# Side-chain replacements in a minibinder against 6-carboxy-5,6,7,8-tetrahydropterin synthase

The starting design was a helical minibinder of 69 residues, modelled against 6-carboxy-5,6,7,8-tetrahydropterin synthase from Segatella. Nothing was measured at the bench: every structure was predicted, and each effect was judged from the computed interface.

Target sequence: MYYIEKSLEVSASHHLNLSYESKCSNVHGHNWHIKVYCKSKTLNKDGMVEDFGAIKQRIHGVLDHADLNEVLPFNPTAENIARWITEQIPTCYKATVQESDNNIATYEED

Starting binder sequence: NAAQLAEFKQIYYDYFLNTLEQLGDEAEVEREARARAERMRRTGSPKPYYEAVRRQFELALAEYRRRRQ

A model of the two together, with the target as the first chain:
């Protein structure tokens, strides 16, 4: 099994739709730190699990300098963003989304 | 949006076709496609996206078989 990891930094704003009153319901921004974990039993024609540049284009190219509520079709919690990342990259089995120094969410398949 | 869905479809089509060509095990790649689509459905991903995963596998399989003729 081949494994790769790609780290990304994204500047983006969001607000959360919550069932209760919270400051998170107001638009606010983060410098998001993202890790993308991919694996495959085989390599592609160029000898890669996934092109690191393609990972950046598919994630950073959508999220960076964006309002996440406009570019994502769901309530953009760190958990939901982590899951969405795994869906954008077929070889991806895990993603971490850090919205602040203390707040990190992980989605892992299986 | 339509542009995001079109790119998603192309990414999965290319992935499935390449994986079929490298593994040659149609049943294994089908199981992977079905598992990913079902996970997406269960976790609340929009229907056009998880249906696209299955459809792009079908299109990739058809092309893979055509290339082998």
């Amino acid at each position: 099994m081949y494994y790769i990891e790609k780290s990304l930094e994204v500047s983006a704003s969001h607000h959360l739709n919550l069932s209760y009153e919270s400051k998170c319901s107001n638009v606010h921004g983060h410098n998001w730190h993202i890790k993308v974990y991919c694996k495959s039993k085989t390599l592609n024609k160029d000898g890669m699990v996934e092109d690191f540049g393609a990972i950046k284009q598919r994630i950073h190219g959508v999220l960076d300098h964006a309002d996440l509520n406009e570019v994502l079709p769901f309530n953009p919690t760190a958990e939901n963003i982590a899951r969405w990342i795994t869906e954008q990259i077929p070889t991806c089995y895990k993603a971490t989304v850090q919205e602040s120094d203390n707040n990190i969410a992980t989605y892992e398949e299986d | 949006n339509a542009a995001q869905l079109a790119e998603f479809k192309q990414i999965y089509y290319d992935y499935f076709l390449n994986t079929l060509e490298q593994l040659g095990d149609e049943a294994e790649v089908e199981r992977e496609a079905r598992a990913r689509a079902e996970r997406m459905r269960r976790t609340g991903s929009p229907k056009p996206y998880y249906e696209a995963v299955r459809r792009q596998f079908e299109l990739a399989l058809a092309e893979y078989r055509r290339r082998r003729q």

The binder sat on the target through its first two helices and the following loop. From helix 1, Ile11, Tyr12 and Tyr15 gathered around target Pro90, while Gln22 and Leu23 met target Thr42. From helix 2, Glu28 paired with target Lys41, and Arg36 and Arg39 with the target's acidic tail. Met40, Thr43 and loop residue Ser45 faced the target helix bearing Arg83 and Glu87.

## Step 1: Phe8 to Glu and Pro46 to Lys

The binder with Phe8 to Glu and Pro46 to Lys was predicted to bind far less avidly than the starting design. Phe8, in helix 1, had grazed target Glu87 and Gln88, and Pro46, in the loop, had brushed target Pro73. Afterwards the binder could not be placed reliably. A carboxylate near target Glu87 or a less rigid loop might have been responsible, and the pair was dropped.

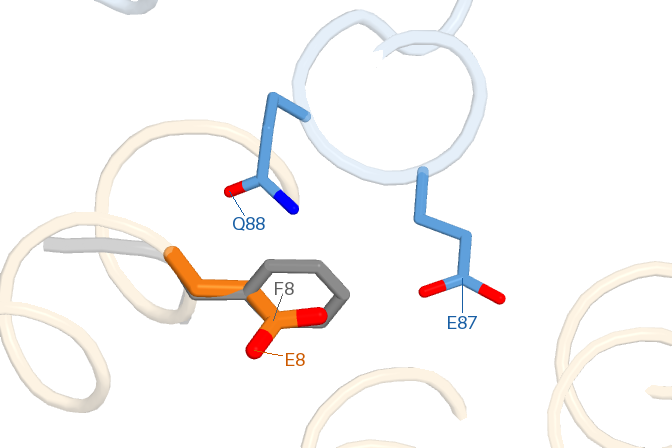
Binder Phe8 to Glu near target Glu87 and Gln88, with the old side chain gray, the new one orange and target residues blue. Here and below, any dashes link polar atoms that lie close in one sampled model; a bond that most other predictions lack is treated as absent in the text.

## Step 2: Ser45 to Ala

Engineered into the running best, still the starting design, Ser45 to Ala preserved predicted binding. The serine had hydrogen-bonded to target Arg83 and Glu87, whereas alanine only skimmed Glu87. Those bonds apparently added little, perhaps because water could replace them. Serine stayed.

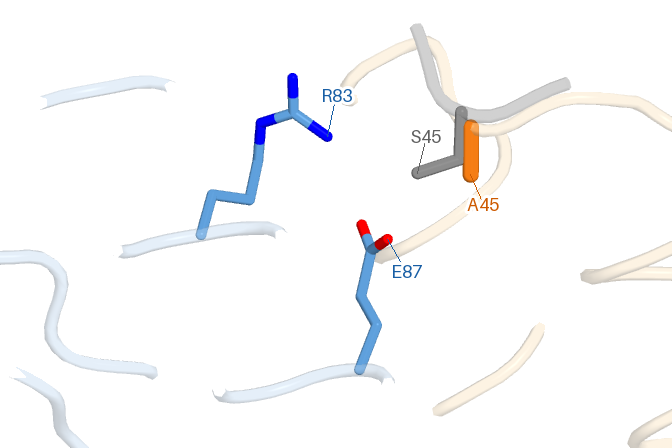
Binder Ser45 to Ala beside target Arg83 and Glu87.

## Step 3: Phe8 to Ile and Asn18 to Tyr

Incorporating Phe8 to Ile and Asn18 to Tyr, both in helix 1, reduced computed affinity. Ile8 settled against target Gln88, which phenylalanine had only grazed. Asn18 had brushed target Asn44 and Lys45, while Tyr18 lay on Asn44 and hydrogen-bonded to the backbone of target Leu43. These closer contacts did not explain the decline, and neither replacement was kept.

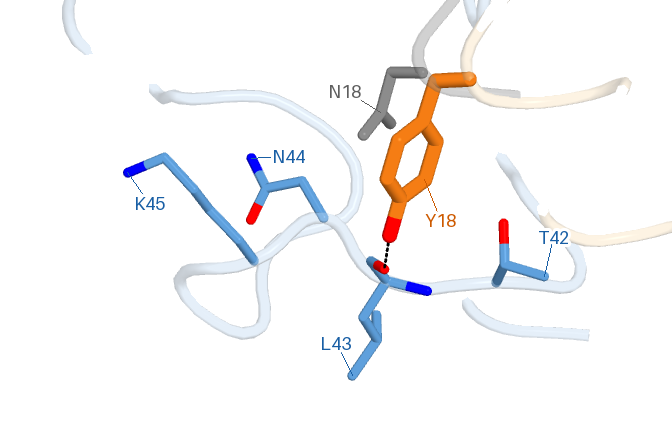
Binder Asn18 to Tyr beside target Thr42, Leu43, Asn44 and Lys45.

## Step 4: Tyr12 to Glu

The Tyr12 to Glu mutant looked like a large step backward in the prediction. The tyrosine had rested on target Pro90 and hydrogen-bonded to the backbone of target Glu87. With glutamate, no dependable arrangement of the complex emerged. Aromatic rings stack well on proline, and a carboxylate probably gave up that packing while bringing negative charge toward Glu87. Tyrosine remained.

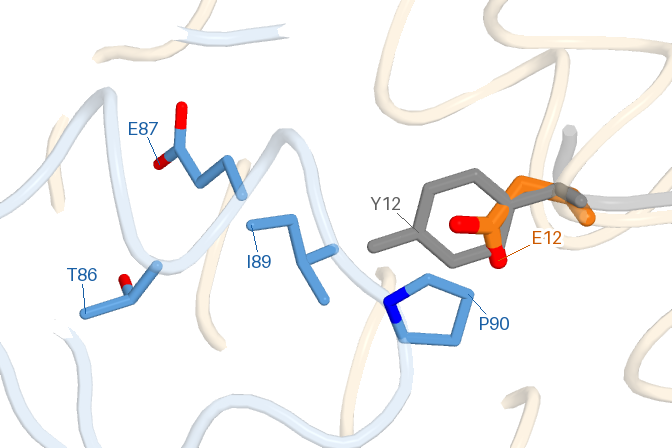
Binder Tyr12 to Glu near target Thr86, Glu87, Ile89 and Pro90.

## Step 5: Ile11 to Arg and Gln56 to Ala

The prediction placed Ile11 to Arg with Gln56 to Ala above the running best. Like isoleucine, Arg11 lay against target Arg58 and Pro90, but it also hydrogen-bonded to the backbone of target Gln88. That bond may have outweighed the like charge of Arg58 nearby. Position 56, in helix 3, had no lasting target contact either way, though alanine could have stabilized the helix. The contributions were not separated, and both replacements were carried forward.

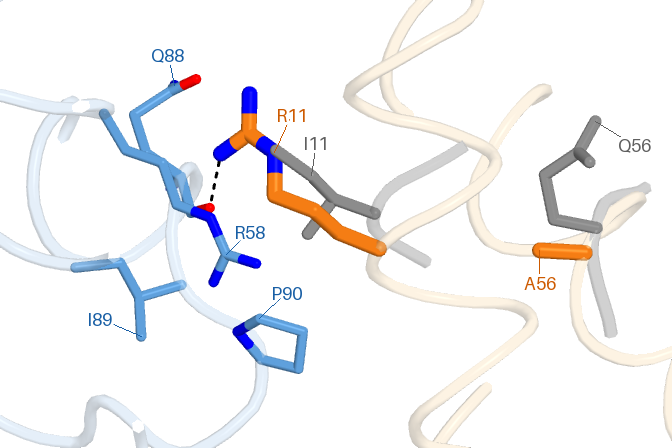
Binder Ile11 to Arg and Gln56 to Ala, with target Arg58, Gln88, Ile89 and Pro90.

## Step 6: Tyr12 to Pro and Tyr15 to His

In terms of predicted binding, Tyr12 to Pro with Tyr15 to His was a major retreat from the running best. Both tyrosines had covered target Pro90, with Tyr15 also on target Thr91, and the variant found no convincing placement. Proline likely disturbed helix 1 besides removing the bond to the target Glu87 backbone, while histidine offered a smaller, more polar ring. The pair was discarded.

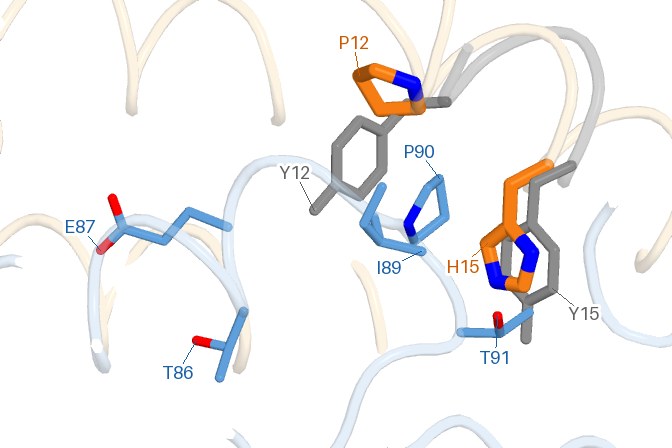
Binder Tyr12 to Pro and Tyr15 to His near target Glu87, Pro90 and Thr91.

## Step 7: Gln4 to Met and Phe16 to Tyr

The binder with Gln4 to Met and Phe16 to Tyr was expected to bind more avidly than the running best. Neither helix 1 position had held a steady target contact. Met4 now lightly touched target Val62, a plausible hydrophobic partner, while Tyr16 still made none. So little contact hardly explained the gain, which could not be assigned to either replacement. Both joined the running best.

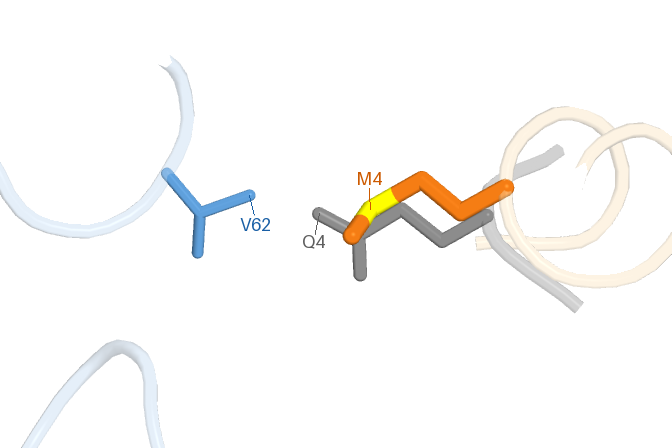
Binder Gln4 to Met near target Val62.

## Step 8: Gln22 to Glu

Introduced into the running best, Gln22 to Glu left modelled binding about the same. Glutamate still leaned on target Thr42 but, lacking an amide donor, lost the hydrogen bond to the target Leu43 backbone. Binder Arg11 also slipped off target Pro90. Neither contact seemed essential, and glutamine stayed.

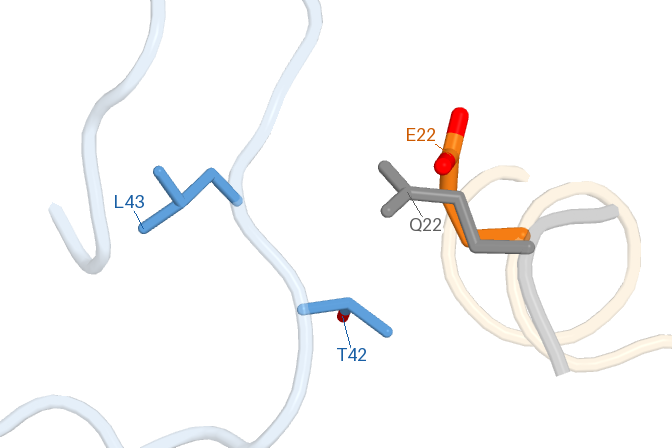
Binder Gln22 to Glu beside target Thr42 and Leu43.

## Step 9: Tyr15 to Leu

Incorporating Tyr15 to Leu did not appreciably alter predicted affinity. Leucine covered target Pro90 and Thr91 as tyrosine had, suggesting that hydrophobic bulk sufficed here. Elsewhere, target Lys41 lost its salt bridge with binder Glu28 and gained packing from binder Leu23. Tyrosine was retained.

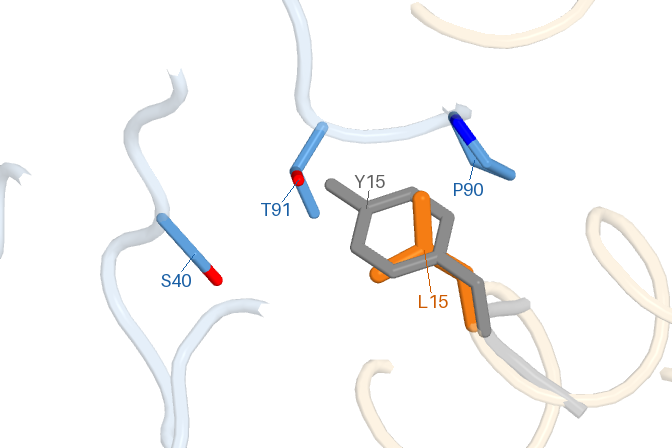
Binder Tyr15 to Leu with target Ser40, Pro90 and Thr91.

## Step 10: Leu5 to Ser and Arg11 to Leu

The mutant with Leu5 to Ser and Arg11 to Leu looked far weaker in the prediction. Leu11 still met target Arg58 and Pro90 and removed the charge repulsion, but lost the bond to the target Gln88 backbone. Position 5 had no steady target contact before or after, though serine may have weakened helix 1. Since the similarly nonpolar Ile11 had served in the starting design, the lost bond might not have been the whole cause. Neither replacement was kept.

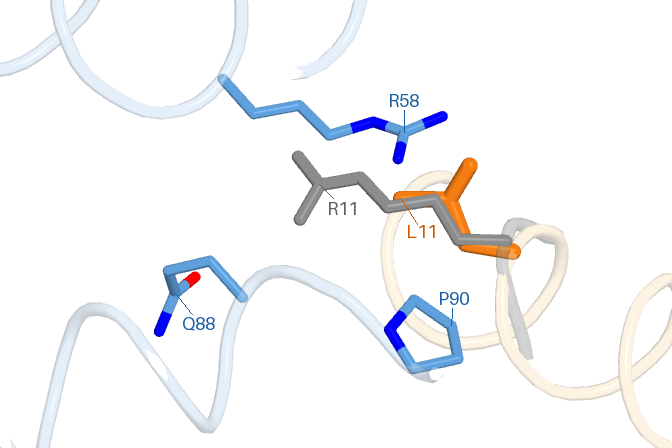
Binder Arg11 to Leu with target Arg58, Gln88 and Pro90.

## Step 11: Arg11 to Glu and Tyr12 to Ile

The calculation put Arg11 to Glu with Tyr12 to Ile far below the running best. Glutamate could in principle have paired with target Arg58, but the binder's position became uncertain. Neither new side chain could donate the hydrogen bonds that had reached the backbone of target Glu87 and Gln88, and the ring on target Pro90 was gone. The change at position 12 alone might have sufficed, given step 4. The pair was rejected.

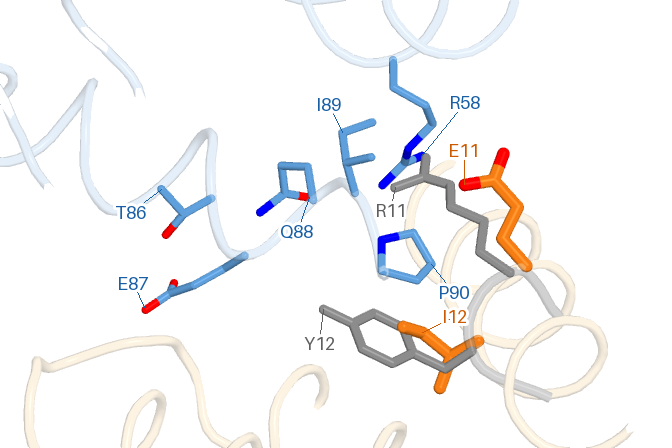
Binder Arg11 to Glu and Tyr12 to Ile near target Arg58, Glu87, Gln88 and Pro90.

## Step 12: Glu7 to Asn and Arg39 to Val

For modelled binding, Glu7 to Asn with Arg39 to Val was a large step backward. Arg39, in helix 2, had lain along target Glu109 and formed a salt bridge with it, whereas the short, uncharged valine merely brushed target Tyr107. Asn7 gave up the faint contact of Glu7 with target Arg58. The missing salt bridge seemed the likelier cause, though it was not isolated. Both original residues stayed.

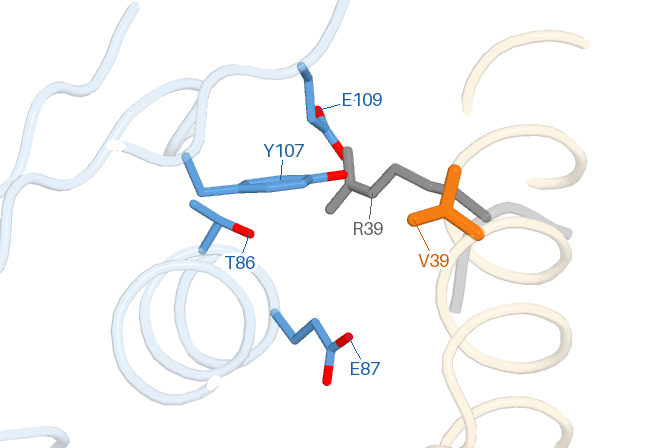
Binder Arg39 to Val with target Thr86, Glu87, Tyr107 and Glu109.

## Step 13: Gln22 to Glu and Pro48 to Gly

The binder with Gln22 to Glu and Pro48 to Gly was predicted to bind about as avidly as the running best. Glu22 again kept target Thr42 and lost the bond to target Leu43. Position 48, in helix 3, made no regular target contact as either residue, and the added flexibility appeared tolerable. The running best was unchanged.

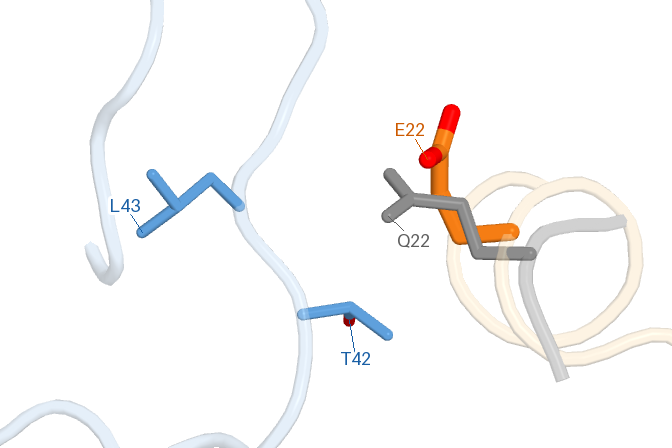
Binder Gln22 to Glu next to target Thr42 and Leu43.

## Step 14: Gln22 to Glu and Ser45 to Gln

Engineered into the running best, Gln22 to Glu with Ser45 to Gln greatly loosened predicted binding. Glu22 behaved as before and had been neutral alone, which pointed to Gln45. This residue pressed on target Glu87 and hydrogen-bonded to it, but lost serine's bond to target Arg83. Alanine had earlier lost that bond without penalty, so the extra bulk was the more plausible problem. The pair was set aside.

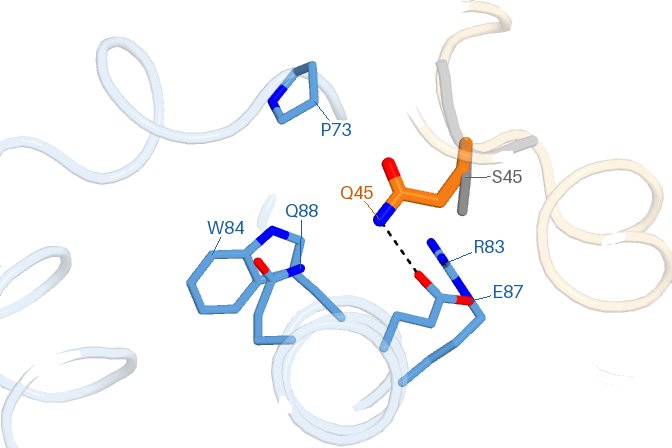
Binder Ser45 to Gln with target Pro73, Arg83, Trp84, Glu87 and Gln88.

## Step 15: Arg36 to Lys

Incorporating Arg36 to Lys boosted predicted affinity. The helix 2 arginine had hydrogen-bonded to the backbone of target Thr86, Ile89, Pro90 and Cys92 and formed a salt bridge with target Glu109. Lysine kept Thr86, Cys92 and the salt bridge, and binder Arg42 gained a salt bridge with target Asp110. The compact ammonium group may have fitted this cluster of carbonyls better, letting helix 2 settle toward the acidic tail. Lys36 was carried forward.

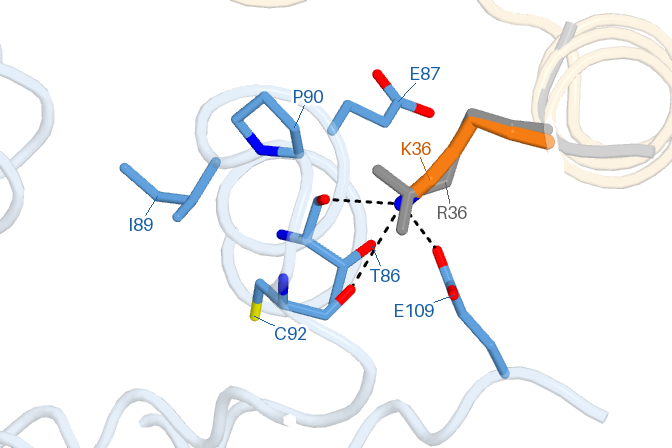
Binder Arg36 to Lys with target Thr86, Ile89, Pro90, Cys92 and Glu109.

## Step 16: Tyr15 to Phe and Pro46 to Gly

The mutant with Tyr15 to Phe and Pro46 to Gly looked like a step backward in computed binding. Phenylalanine maintained the packing on target Pro90 and Thr91, while Gly46 lost proline's light touch on target Pro73. Because leucine had been tolerated at position 15, a more flexible binder loop was the likelier, though unproven, explanation. Neither replacement was adopted.

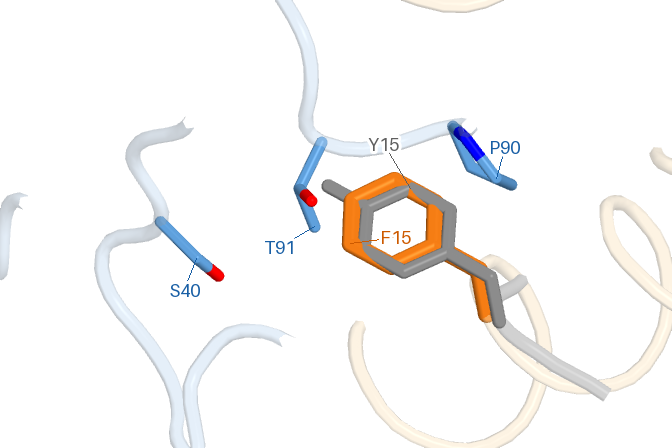
Binder Tyr15 to Phe with target Ser40, Pro90 and Thr91.

## The final design

The best design overall came from step 15 and carried Gln4 to Met, Ile11 to Arg, Phe16 to Tyr, Arg36 to Lys and Gln56 to Ala. Its interface was modelled with confidence, and its predicted binding was far better than that of the starting design.

Final binder sequence: NAAMLAEFKQRYYDYYLNTLEQLGDEAEVEREARAKAERMRRTGSPKPYYEAVRRAFELALAEYRRRRQ

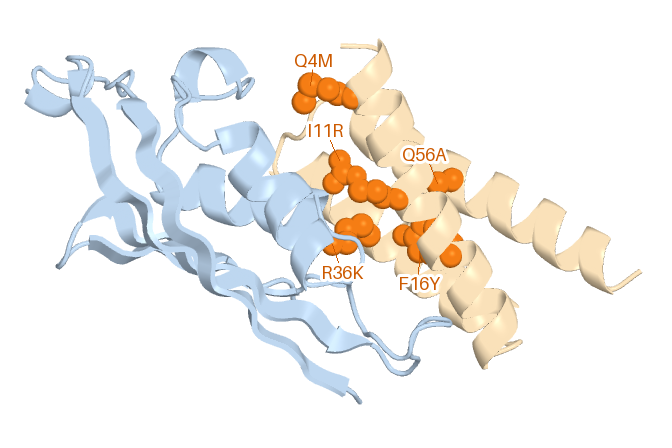
The whole final complex, with the target pale blue, the binder pale orange and side chains that differ from the start as orange spheres.

## What the predictions favored for this target

The predictions favored covering target Pro90 and the exposed backbone around it. On the binder, that meant tyrosine at position 12 to pack and donate a hydrogen bond, and a large hydrophobic side chain such as tyrosine or leucine at 15. Arginine at 11 reached the target Gln88 backbone and was accommodated despite target Arg58, although its benefit was seen only alongside Ala56.

Toward target Glu109 and Asp110, the predictions favored long, positively charged binder side chains: lysine over arginine at 36, with arginines at 39 and 42. Binder position 45 appeared to need a small residue, while 22 accepted glutamine or glutamate.

The changes to avoid were an acid at binder position 12 and, probably, bulk at 45. Paired replacements also cautioned against any other loss of binder Tyr12, and against giving up Phe8, Arg11, Arg39 or Pro46. Added contacts alone were a poor guide to predicted affinity.